The binder covers a patch of short helical stretches and loops on subunit IIB of a PTS sugar transporter from Peptoniphilaceae. The patch mixes hydrophobic side chains with polar and charged ones and exposed backbone.

Target sequence: MDIKNIRVDSRGIHGQVAVSWIPNLMVNRIIVVDNDILNDNVQKNILKMAKPQNVKLSIISINRFKERLLEKDAYLGESIMVIFTKFSTLYDLIDFSSDLKEINLANISNQKGYSMIKNTVYLSDEEIQMAEDLQEKGVKFYHQMVVESKKEYIEF

Starting design, a 65-residue minibinder: MLTKEQIKELQGLHVEVKKAILKVQEMYAESKSEEGKKKYDQIDFALLLIYKAFPAPGQKVKAVD

Folding the sequences together gives this model.
């Protein structure tokens, strides 16, 4: 599996992703990893409508994504962007931290009791602890809203 | 229906309009105000609409010729 970019983005596929990130990285498949979207026809249709015309879309469960990471020929010859719509999904993948490596916290919506980590990035206390655990496993976090800006690395 | 020359012109306009709107959106990317964040999102939606509305460079489109 040739993963070009991994992001956490509560908005899924939006203009910056479709128009800037995907073409710049020459991605030809988007994998959205989310157990809830699989059974939500409205959210699936929003993602299908938002994706670039020449880009394949896979919406898969966390367990299916783990299976794909273990397969030596999964998506062979494809350039992949992985999108997580929730931060906590990364923690379910903590045993696969060597495959994740570097993750863009692009947009995570605010909620009551959440702390602002970067502009447009909010985490609960529990999610901050998850981020610390993931960093101990070798995952690097950064924030980058647009392709032209510098990566702002985040220490938890 | 459009001619081959008109399609090529629209493909060039696609690049120019996209470039301009991305530049405008970038100006709001660091905004901390709710108004600035809302502007960023509105511009982002406009990007998606333009991407779907104009033939992109290299996109196959039927022509009259």
């Amino acid at each position: 599996m040739d993963i070009k970019n991994i992001r956490v983005d509560s908005r899924g596929i939006h203009g910056q992703v479709a128009v800037s990130w995907i073409p710049n990285l020459m991605v030809n498949r988007i994998i959205v990893v989310d157990n809830d979207i699989l059974n939500d026809n409205v959210q699936k249709n929003i993602l299908k409508m938002a994706k670039p015309q020449n880009v394949k879309l896979s919406i898969i469960s966390i367990n299916r994504f783990k299976e794909r990471l273990l397969e030596k020929d999964a998506y062979l010859g494809e350039s992949i962007m992985v999108i997580f719509t929730k931060f906590s999904t990364l923690y379910d993948l903590i045993d696969f931290s060597s495959d994740l490596k570097e993750i863009n916290l692009a947009n995570i919506s605010n909620q009551k009791g959440y702390s602002m980590i970067k502009n447009t990035v909010y985490l609960s206390d529990e999610e901050i602890q998850m981020a610390e655990d993931l960093q101990e496993k070798g995952v690097k976090f950064y924030h980058q809203m647009v392709v032209e800006s510098k990566k702002e690395y985040i220490e938890f | 229906m459009l001619t081959k020359e008109q399609i090529k012109e629209l493909q060039g306009l696609h690049v120019e309009v996209k470039k301009a709107i991305l530049k405008v959106q970038e100006m709001y990317a660091e905004s901390k105000s709710e108004e600035g964040k809302k502007k960023y999102d509105q511009i982002d939606f406009a990007l998606l609409l333009i991407y779907k509305a104009f033939p992109a460079p290299g996109q196959k489109v039927k022509a009259v010729d």

The binder meets the target with two helices. At the start, helix 1 reaches target Q16, V19 and N119. Helix 2 runs from target Y122 and R11, past H14 and G15, to the stretch from M49 to P52.

All structures and outcomes here come from structure prediction, and none from experiment. Each candidate is made by mutating the template, the best binder so far, and is compared with it.

What happens when L47E and L48F put an acid and an aromatic ring side by side on helix 2?

Result: The pair is predicted to be harmful, and the template stays. In the template, both leucines lie against target G15, with L47 also meeting target V19 and L48 meeting target A50. The candidate cannot be placed reliably, so its contacts are unknown. A charge beside nonpolar surface or a ring too large for the space could be responsible.

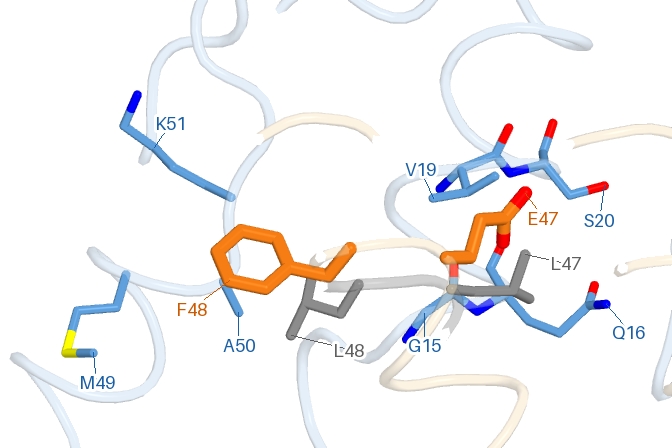
L47E and L48F laid onto the template's pose near target G15, V19 and A50, with old side chains gray, new ones orange and target residues blue. The close-ups each come from a single predicted structure, whose polar contacts are dashed; some don't hold up in repeat predictions, and the text doesn't count them.

How does the binder fare with L47Q and K52W, both on helix 2?

Result: This candidate scores below the template and is dropped. Binder L47 had covered target G15 and V19, while binder K52 had hydrogen-bonded to the backbone of target M49 and K51. The new pose is too uncertain to read. Both candidates with a polar residue at 47 have lost ground, but each carries a second mutation that may be to blame.

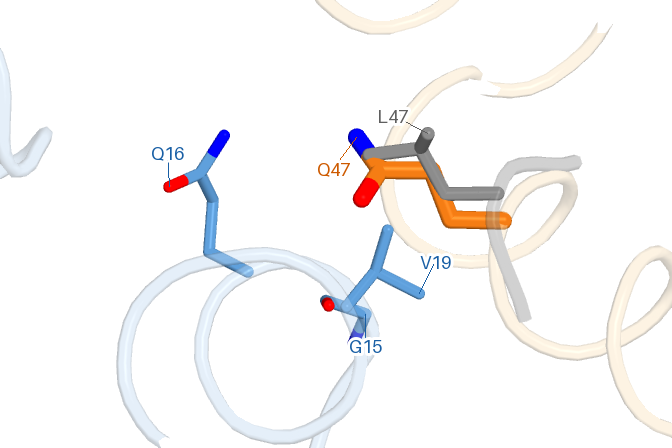
L47Q beside target G15, Q16 and V19.

What does K52R, which trades one positive side chain for another, do on its own?

Result: It is predicted to be harmless but brings no gain, so the template is unchanged. Arginine keeps the hydrogen bond to the backbone of target M49 and rests against that residue, while the bond to target K51 goes. Binder Y51 gains one to the backbone of target Q53. Either long hydrogen-bond donor seems to serve here.

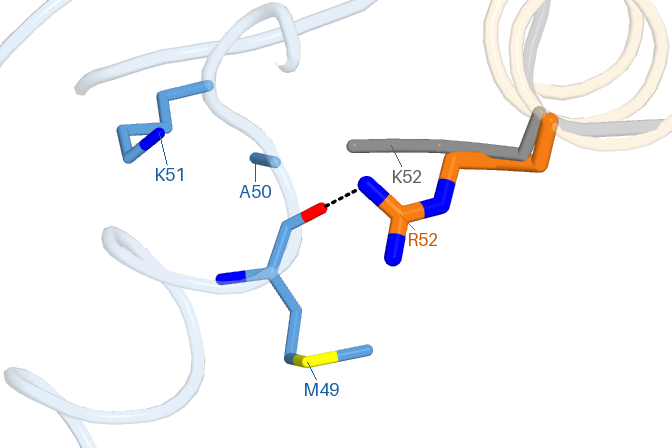
K52R with target M49, A50 and K51.

What is the effect of A29E, which lengthens a small side chain on helix 1 and charges it?

Result: The predicted effect is strongly positive, and this candidate becomes the template. Alanine only grazed target N119, M145 and V146, whereas glutamate lies against M145 and has a backbone hydrogen bond with N119.

The whole pose also shifts. Binder I21 settles onto target G15 and V19, and binder Q25 moves its hydrogen bond from target Q16 to R11. Binder E26 and E30 no longer sit close to the like charges of target E148 and E152. The gain may owe more to this reseating than to the glutamate's own contacts.

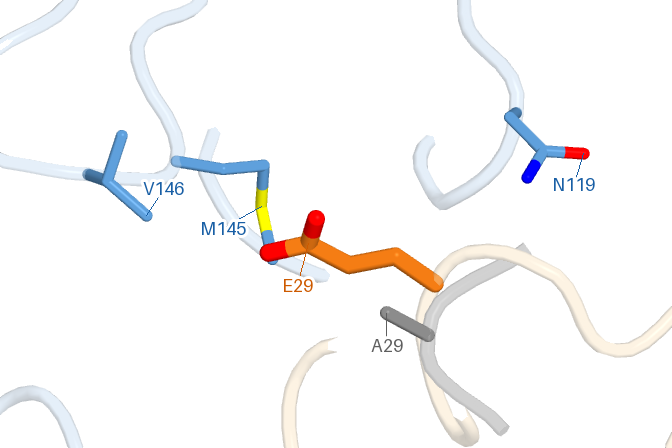
A29E near target N119, M145 and V146, with the earlier binder laid onto the candidate's pose.

How does F45R, an exchange of ring for positive charge on helix 2, compare?

Result: It scores level with the template and is not kept. Phenylalanine lay against target I46 and M49, while arginine hydrogen-bonds to the backbone of target R11 and I13. Elsewhere, binder S31 gains a backbone hydrogen bond with target N119, and binder D41 loses its packing against target R11. The polar gains appear to offset the lost packing.

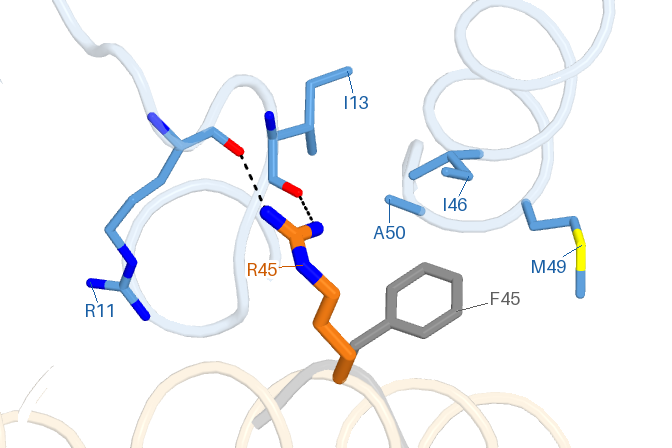
F45R among target R11, I13, I46 and M49.

What follows from reversing a charge early in helix 2 with E34K?

Result: The predicted effect is neutral, and the template stands. Lysine leans on target N110 just as glutamate did. Binder Y28 gains contact with target N107, and binder K37 loses its hydrogen bond to the backbone of target N119. With an uncharged partner, the sign of the charge at 34 seems to matter little.

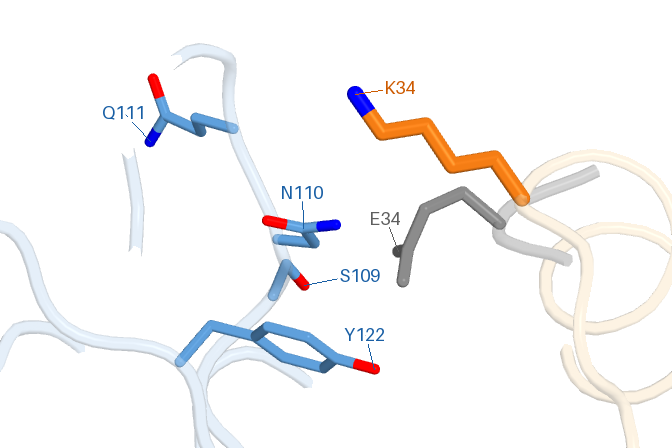
E34K near target S109, N110 and Q111.

What about D44N, which keeps a helix 2 side chain's shape but removes its charge?

Result: The mutation is predicted to be very harmful and is discarded. Aspartate formed a salt bridge with target R11 and a hydrogen bond to the backbone of target G15. Asparagine keeps the hydrogen bond but cannot form the salt bridge. Since so little else changes, the negative charge is very likely what this position contributes.

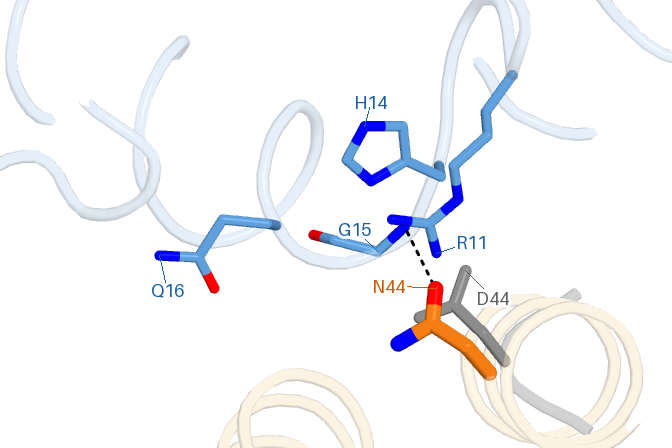
D44N with target R11, H14, G15 and Q16.

How does the design respond when E34A trims a side chain to a methyl group?

Result: E34A is predicted to be harmless, with no advantage that would replace the template. Alanine gives up the contact with target N110, and binder K37 again loses its bond to the backbone of target N119. Because both charge reversal and truncation are tolerated, position 34 looks peripheral.

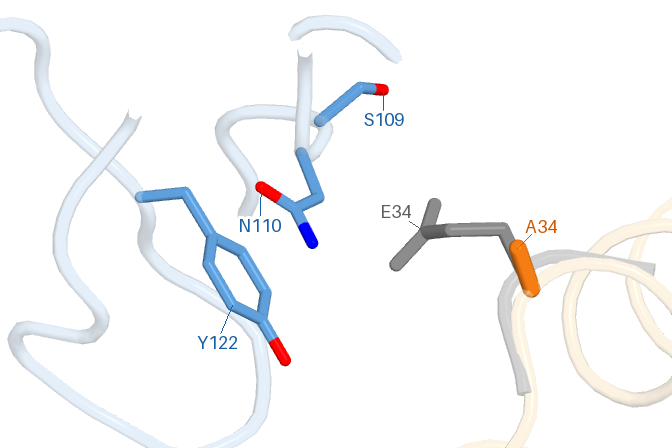
E34A near target S109, N110 and Y122.

What does L22N, a swap of leucine for a polar amide on helix 1, bring?

Result: It scores above the template and takes its place. Leucine only brushed target Q16 and V19, while asparagine makes a hydrogen bond to Q16. Amides can both donate and accept hydrogen bonds, so asparagine plausibly suits this glutamine better than a hydrophobic group with little to bury.

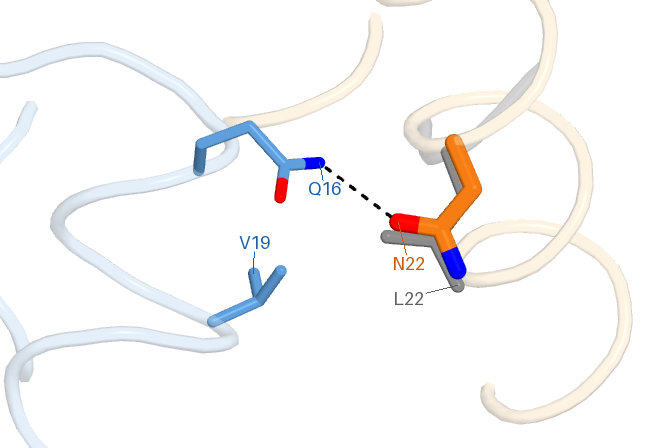
L22N beside target Q16 and V19.

With N22 in place, what happens if E29A restores the original alanine?

Result: The predicted effect is negligible, and the template keeps E29. Glutamate rested on target M145, whereas alanine makes only glancing contact with target N119, T120 and M145. These contacts do not explain why undoing a large gain costs so little. Perhaps N22 now helps to hold the shifted pose, so the value of a mutation depends on its background.

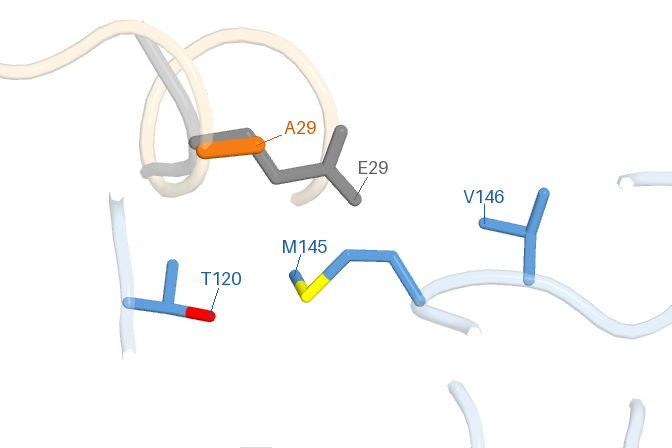
E29A near target T120, M145 and V146.

How does Q25E, which turns an amide on helix 1 into an acid, perform?

Result: The candidate scores about even with the template and is set aside. The hydrogen bond to target R11 becomes a salt bridge, and contact with target Q16 remains, but binder Y28 loses its hydrogen bond to target N107. Target R11 already pairs with binder D41 and D44, so another acid may add little.

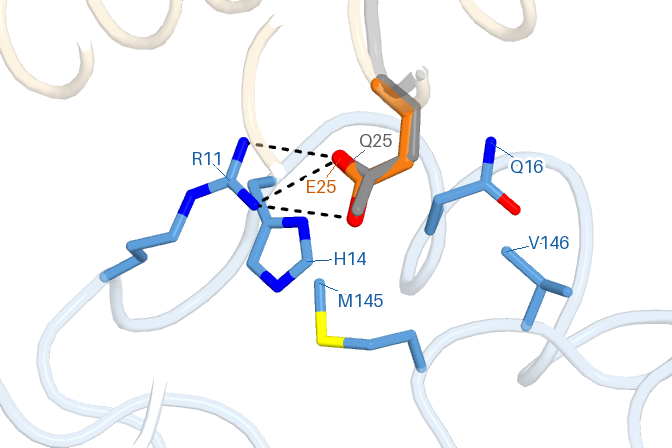
Q25E with target R11, H14 and Q16.

What comes of placing aromatic rings toward both ends of helix 2 with K37Y and K52W?

Result: Together they are predicted to be helpful, and both enter the template. Binder K37 had touched target T120 and bonded to the backbone of target N119. Tyrosine instead lies against target Y122 and hydrogen-bonds to it. At 52, tryptophan gives up lysine's bonds to the backbone of target M49 and K51, spreads over target A18, A50, K51 and P52, and bonds to the backbone of A50.

Both rings can bury surface while still donating a hydrogen bond, and the credit cannot be divided between them. That W52 is tolerated here makes L47Q the likelier culprit in their earlier pairing, although the template has since changed.

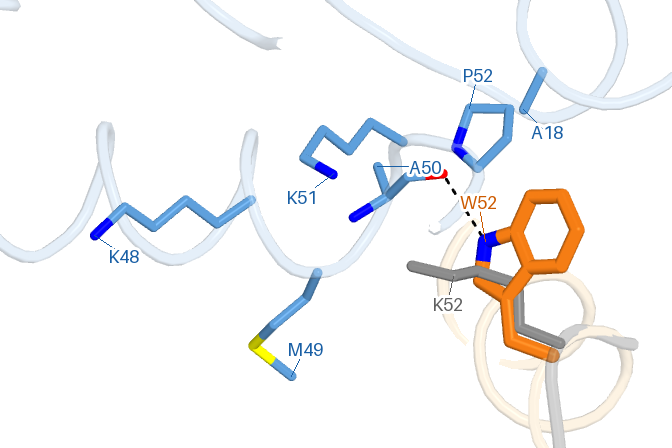
K52W near target A18, A50, K51 and P52.

Where do Y28D on helix 1 and D41E on helix 2 leave the design?

Result: It scores far below the template, and neither mutation is kept. Binder Y28 had fitted against target R11, N107 and T120, hydrogen-bonding to N107. Aspartate offers only a salt bridge to R11. At 41, the longer glutamate still touches target R11 but loses the salt bridge.

Binder Q25 also loses its bond to target R11, and binder Y37 leaves target Y122 for S10 and R11. The arrangement around this arginine seems to depend on shape as well as charge, though either mutation could have upset it.

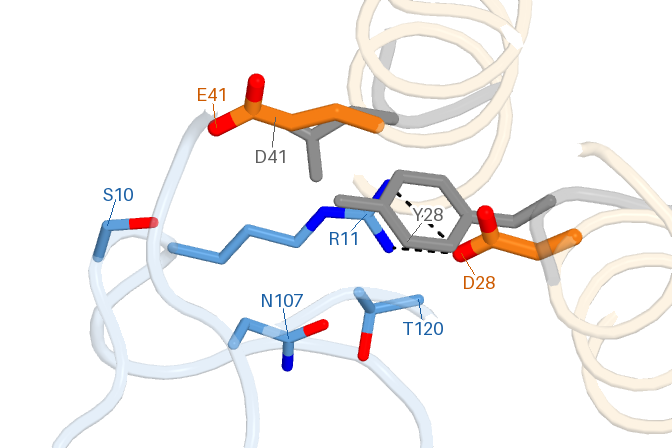
Y28D and D41E around target S10, R11, N107 and T120.

What is the outcome of Q25I, which puts a branched hydrophobic side chain on helix 1?

Result: The predicted effect is negative, so Q25 remains. Isoleucine keeps contact with target Q16 and adds target M145 and V146, but cannot hydrogen-bond to target R11. Binder Y37 moves from target Y122 to N119, and binder F45 loses target M49. As glutamine and glutamate both serve at 25, a polar partner for R11 appears to be worth more than the extra packing.

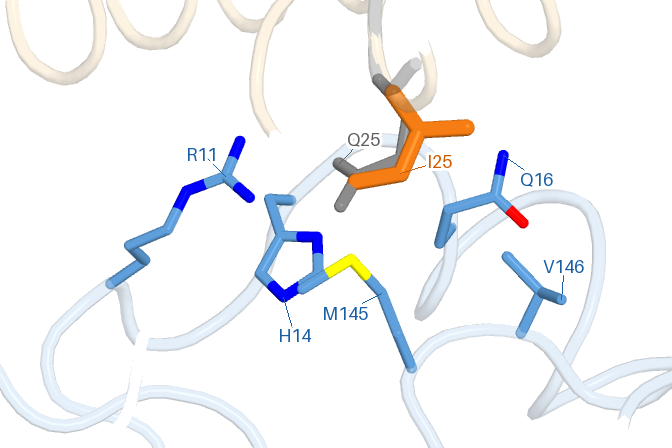
Q25I among target R11, Q16, M145 and V146.

How does the binder do with an amide on each helix, through Y28Q and D44N?

Result: The combination is predicted to be severely harmful and is rejected. It removes the ring that met target R11, N107 and T120, along with the charge at 44 that paired with R11. No dependable pose emerges. D44N alone was very costly in an earlier template and could account for this loss, so little can be concluded about Y28Q.

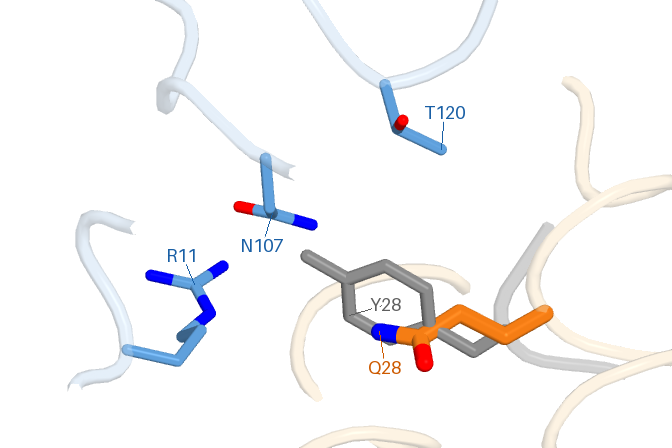
Y28Q near target R11, N107 and T120.

What do the bulkier side chains of D41W and L49F do on helix 2?

Result: The predicted effect is strongly negative, and the template is retained. Tryptophan touches target R11 but loses the aspartate's salt bridge, while phenylalanine meets target M49 much as leucine did. The lost bridge is the more evident cause, and it fits the D41E candidate, but neither candidate changes position 41 alone.

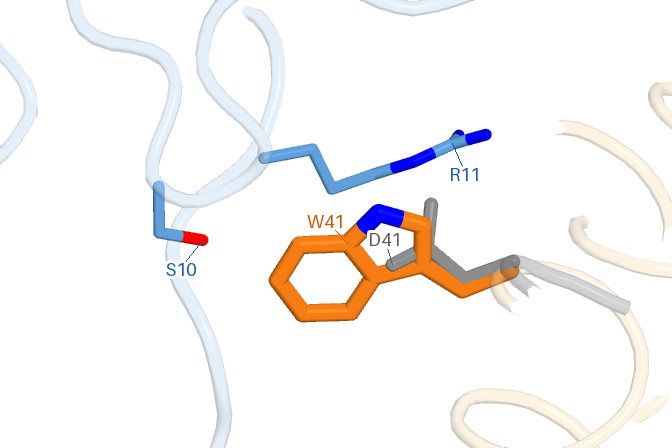
D41W beside target S10 and R11.

What happens when Y51E replaces a ring late in helix 2 with an acid?

Result: This candidate scores far below the template, which keeps Y51. Tyrosine had lain against target V19, and with glutamate the binder has no reliable placement. A charged group is probably poor cover for a valine, and this single mutation suggests that the hydrophobic contact helps to seat the helix.

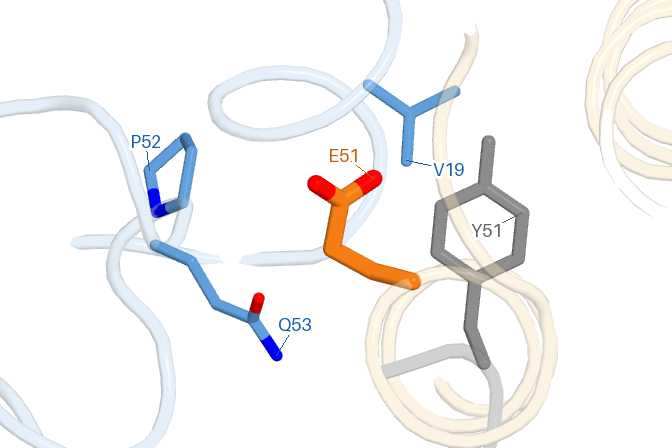
Y51E near target V19, P52 and Q53.

How does Y37R, which returns a positive charge to this helix 2 position, compare?

Result: It is predicted to be harmless without being an improvement, so Y37 stays. Arginine trades the ring contact and hydrogen bond with target Y122 for bonds to the side chain and backbone of target N119. Position 37 can apparently use either partner. This hints that W52 supplied much of the earlier joint gain, though K52W is never tested alone.

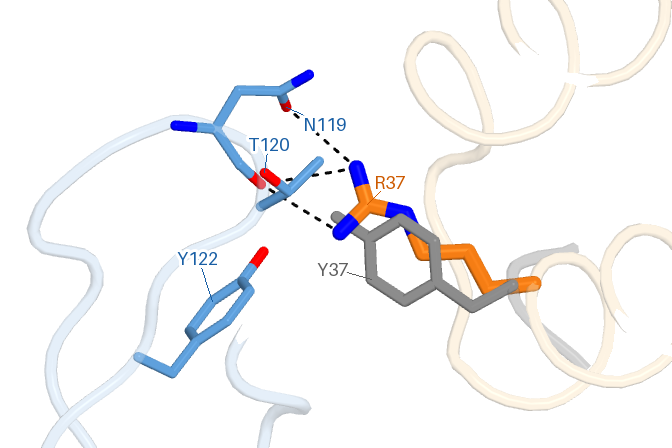
Y37R with target N119, T120 and Y122.

The best design overall carries L22N, A29E, K37Y and K52W. It scores far above the starting design, and its interface is predicted with confidence.

Final sequence: MLTKEQIKELQGLHVEVKKAINKVQEMYEESKSEEGYKKYDQIDFALLLIYWAFPAPGQKVKAVD

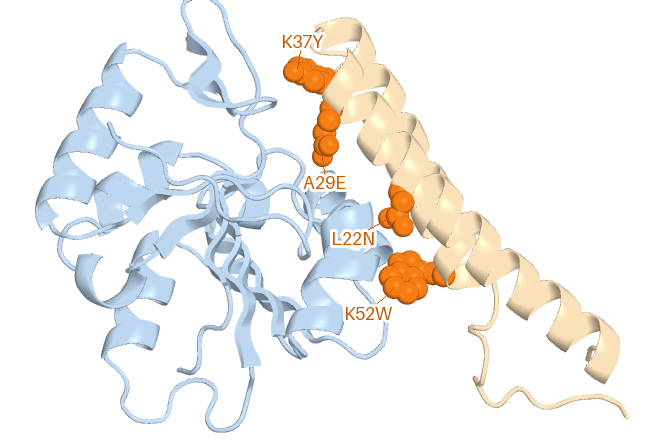
The final complex, with the target pale blue, the binder pale orange and the side chains that differ from the start as orange spheres.

The predictions favor a binder that surrounds target R11 with well-fitted partners. The clearest need is the negative charge of binder D44. A polar residue at 25, glutamine or glutamate, is preferred to isoleucine. Aspartate at 41 and tyrosine at 28 also look worth keeping, although the evidence comes from paired mutations. Nearby, asparagine at 22 suits target Q16.

They also favor nonpolar cover for target G15, A18, V19 and A50 to P52, supplied by binder I21, L48, Y51 and W52. Of these, only Y51 is tested alone, and retaining leucine at 47 is the cautious choice. There is more freedom elsewhere: 34 tolerates either charge or alanine, 37 takes tyrosine or arginine, and 45 takes phenylalanine or arginine. Glutamate at 29 brings a large gain with a shift in pose, but is dispensable once N22 is present.

The changes to avoid, on these predictions, are neutralizing D44, putting an acid at 51, and giving up the polar contacts with target R11 in exchange for hydrophobic bulk.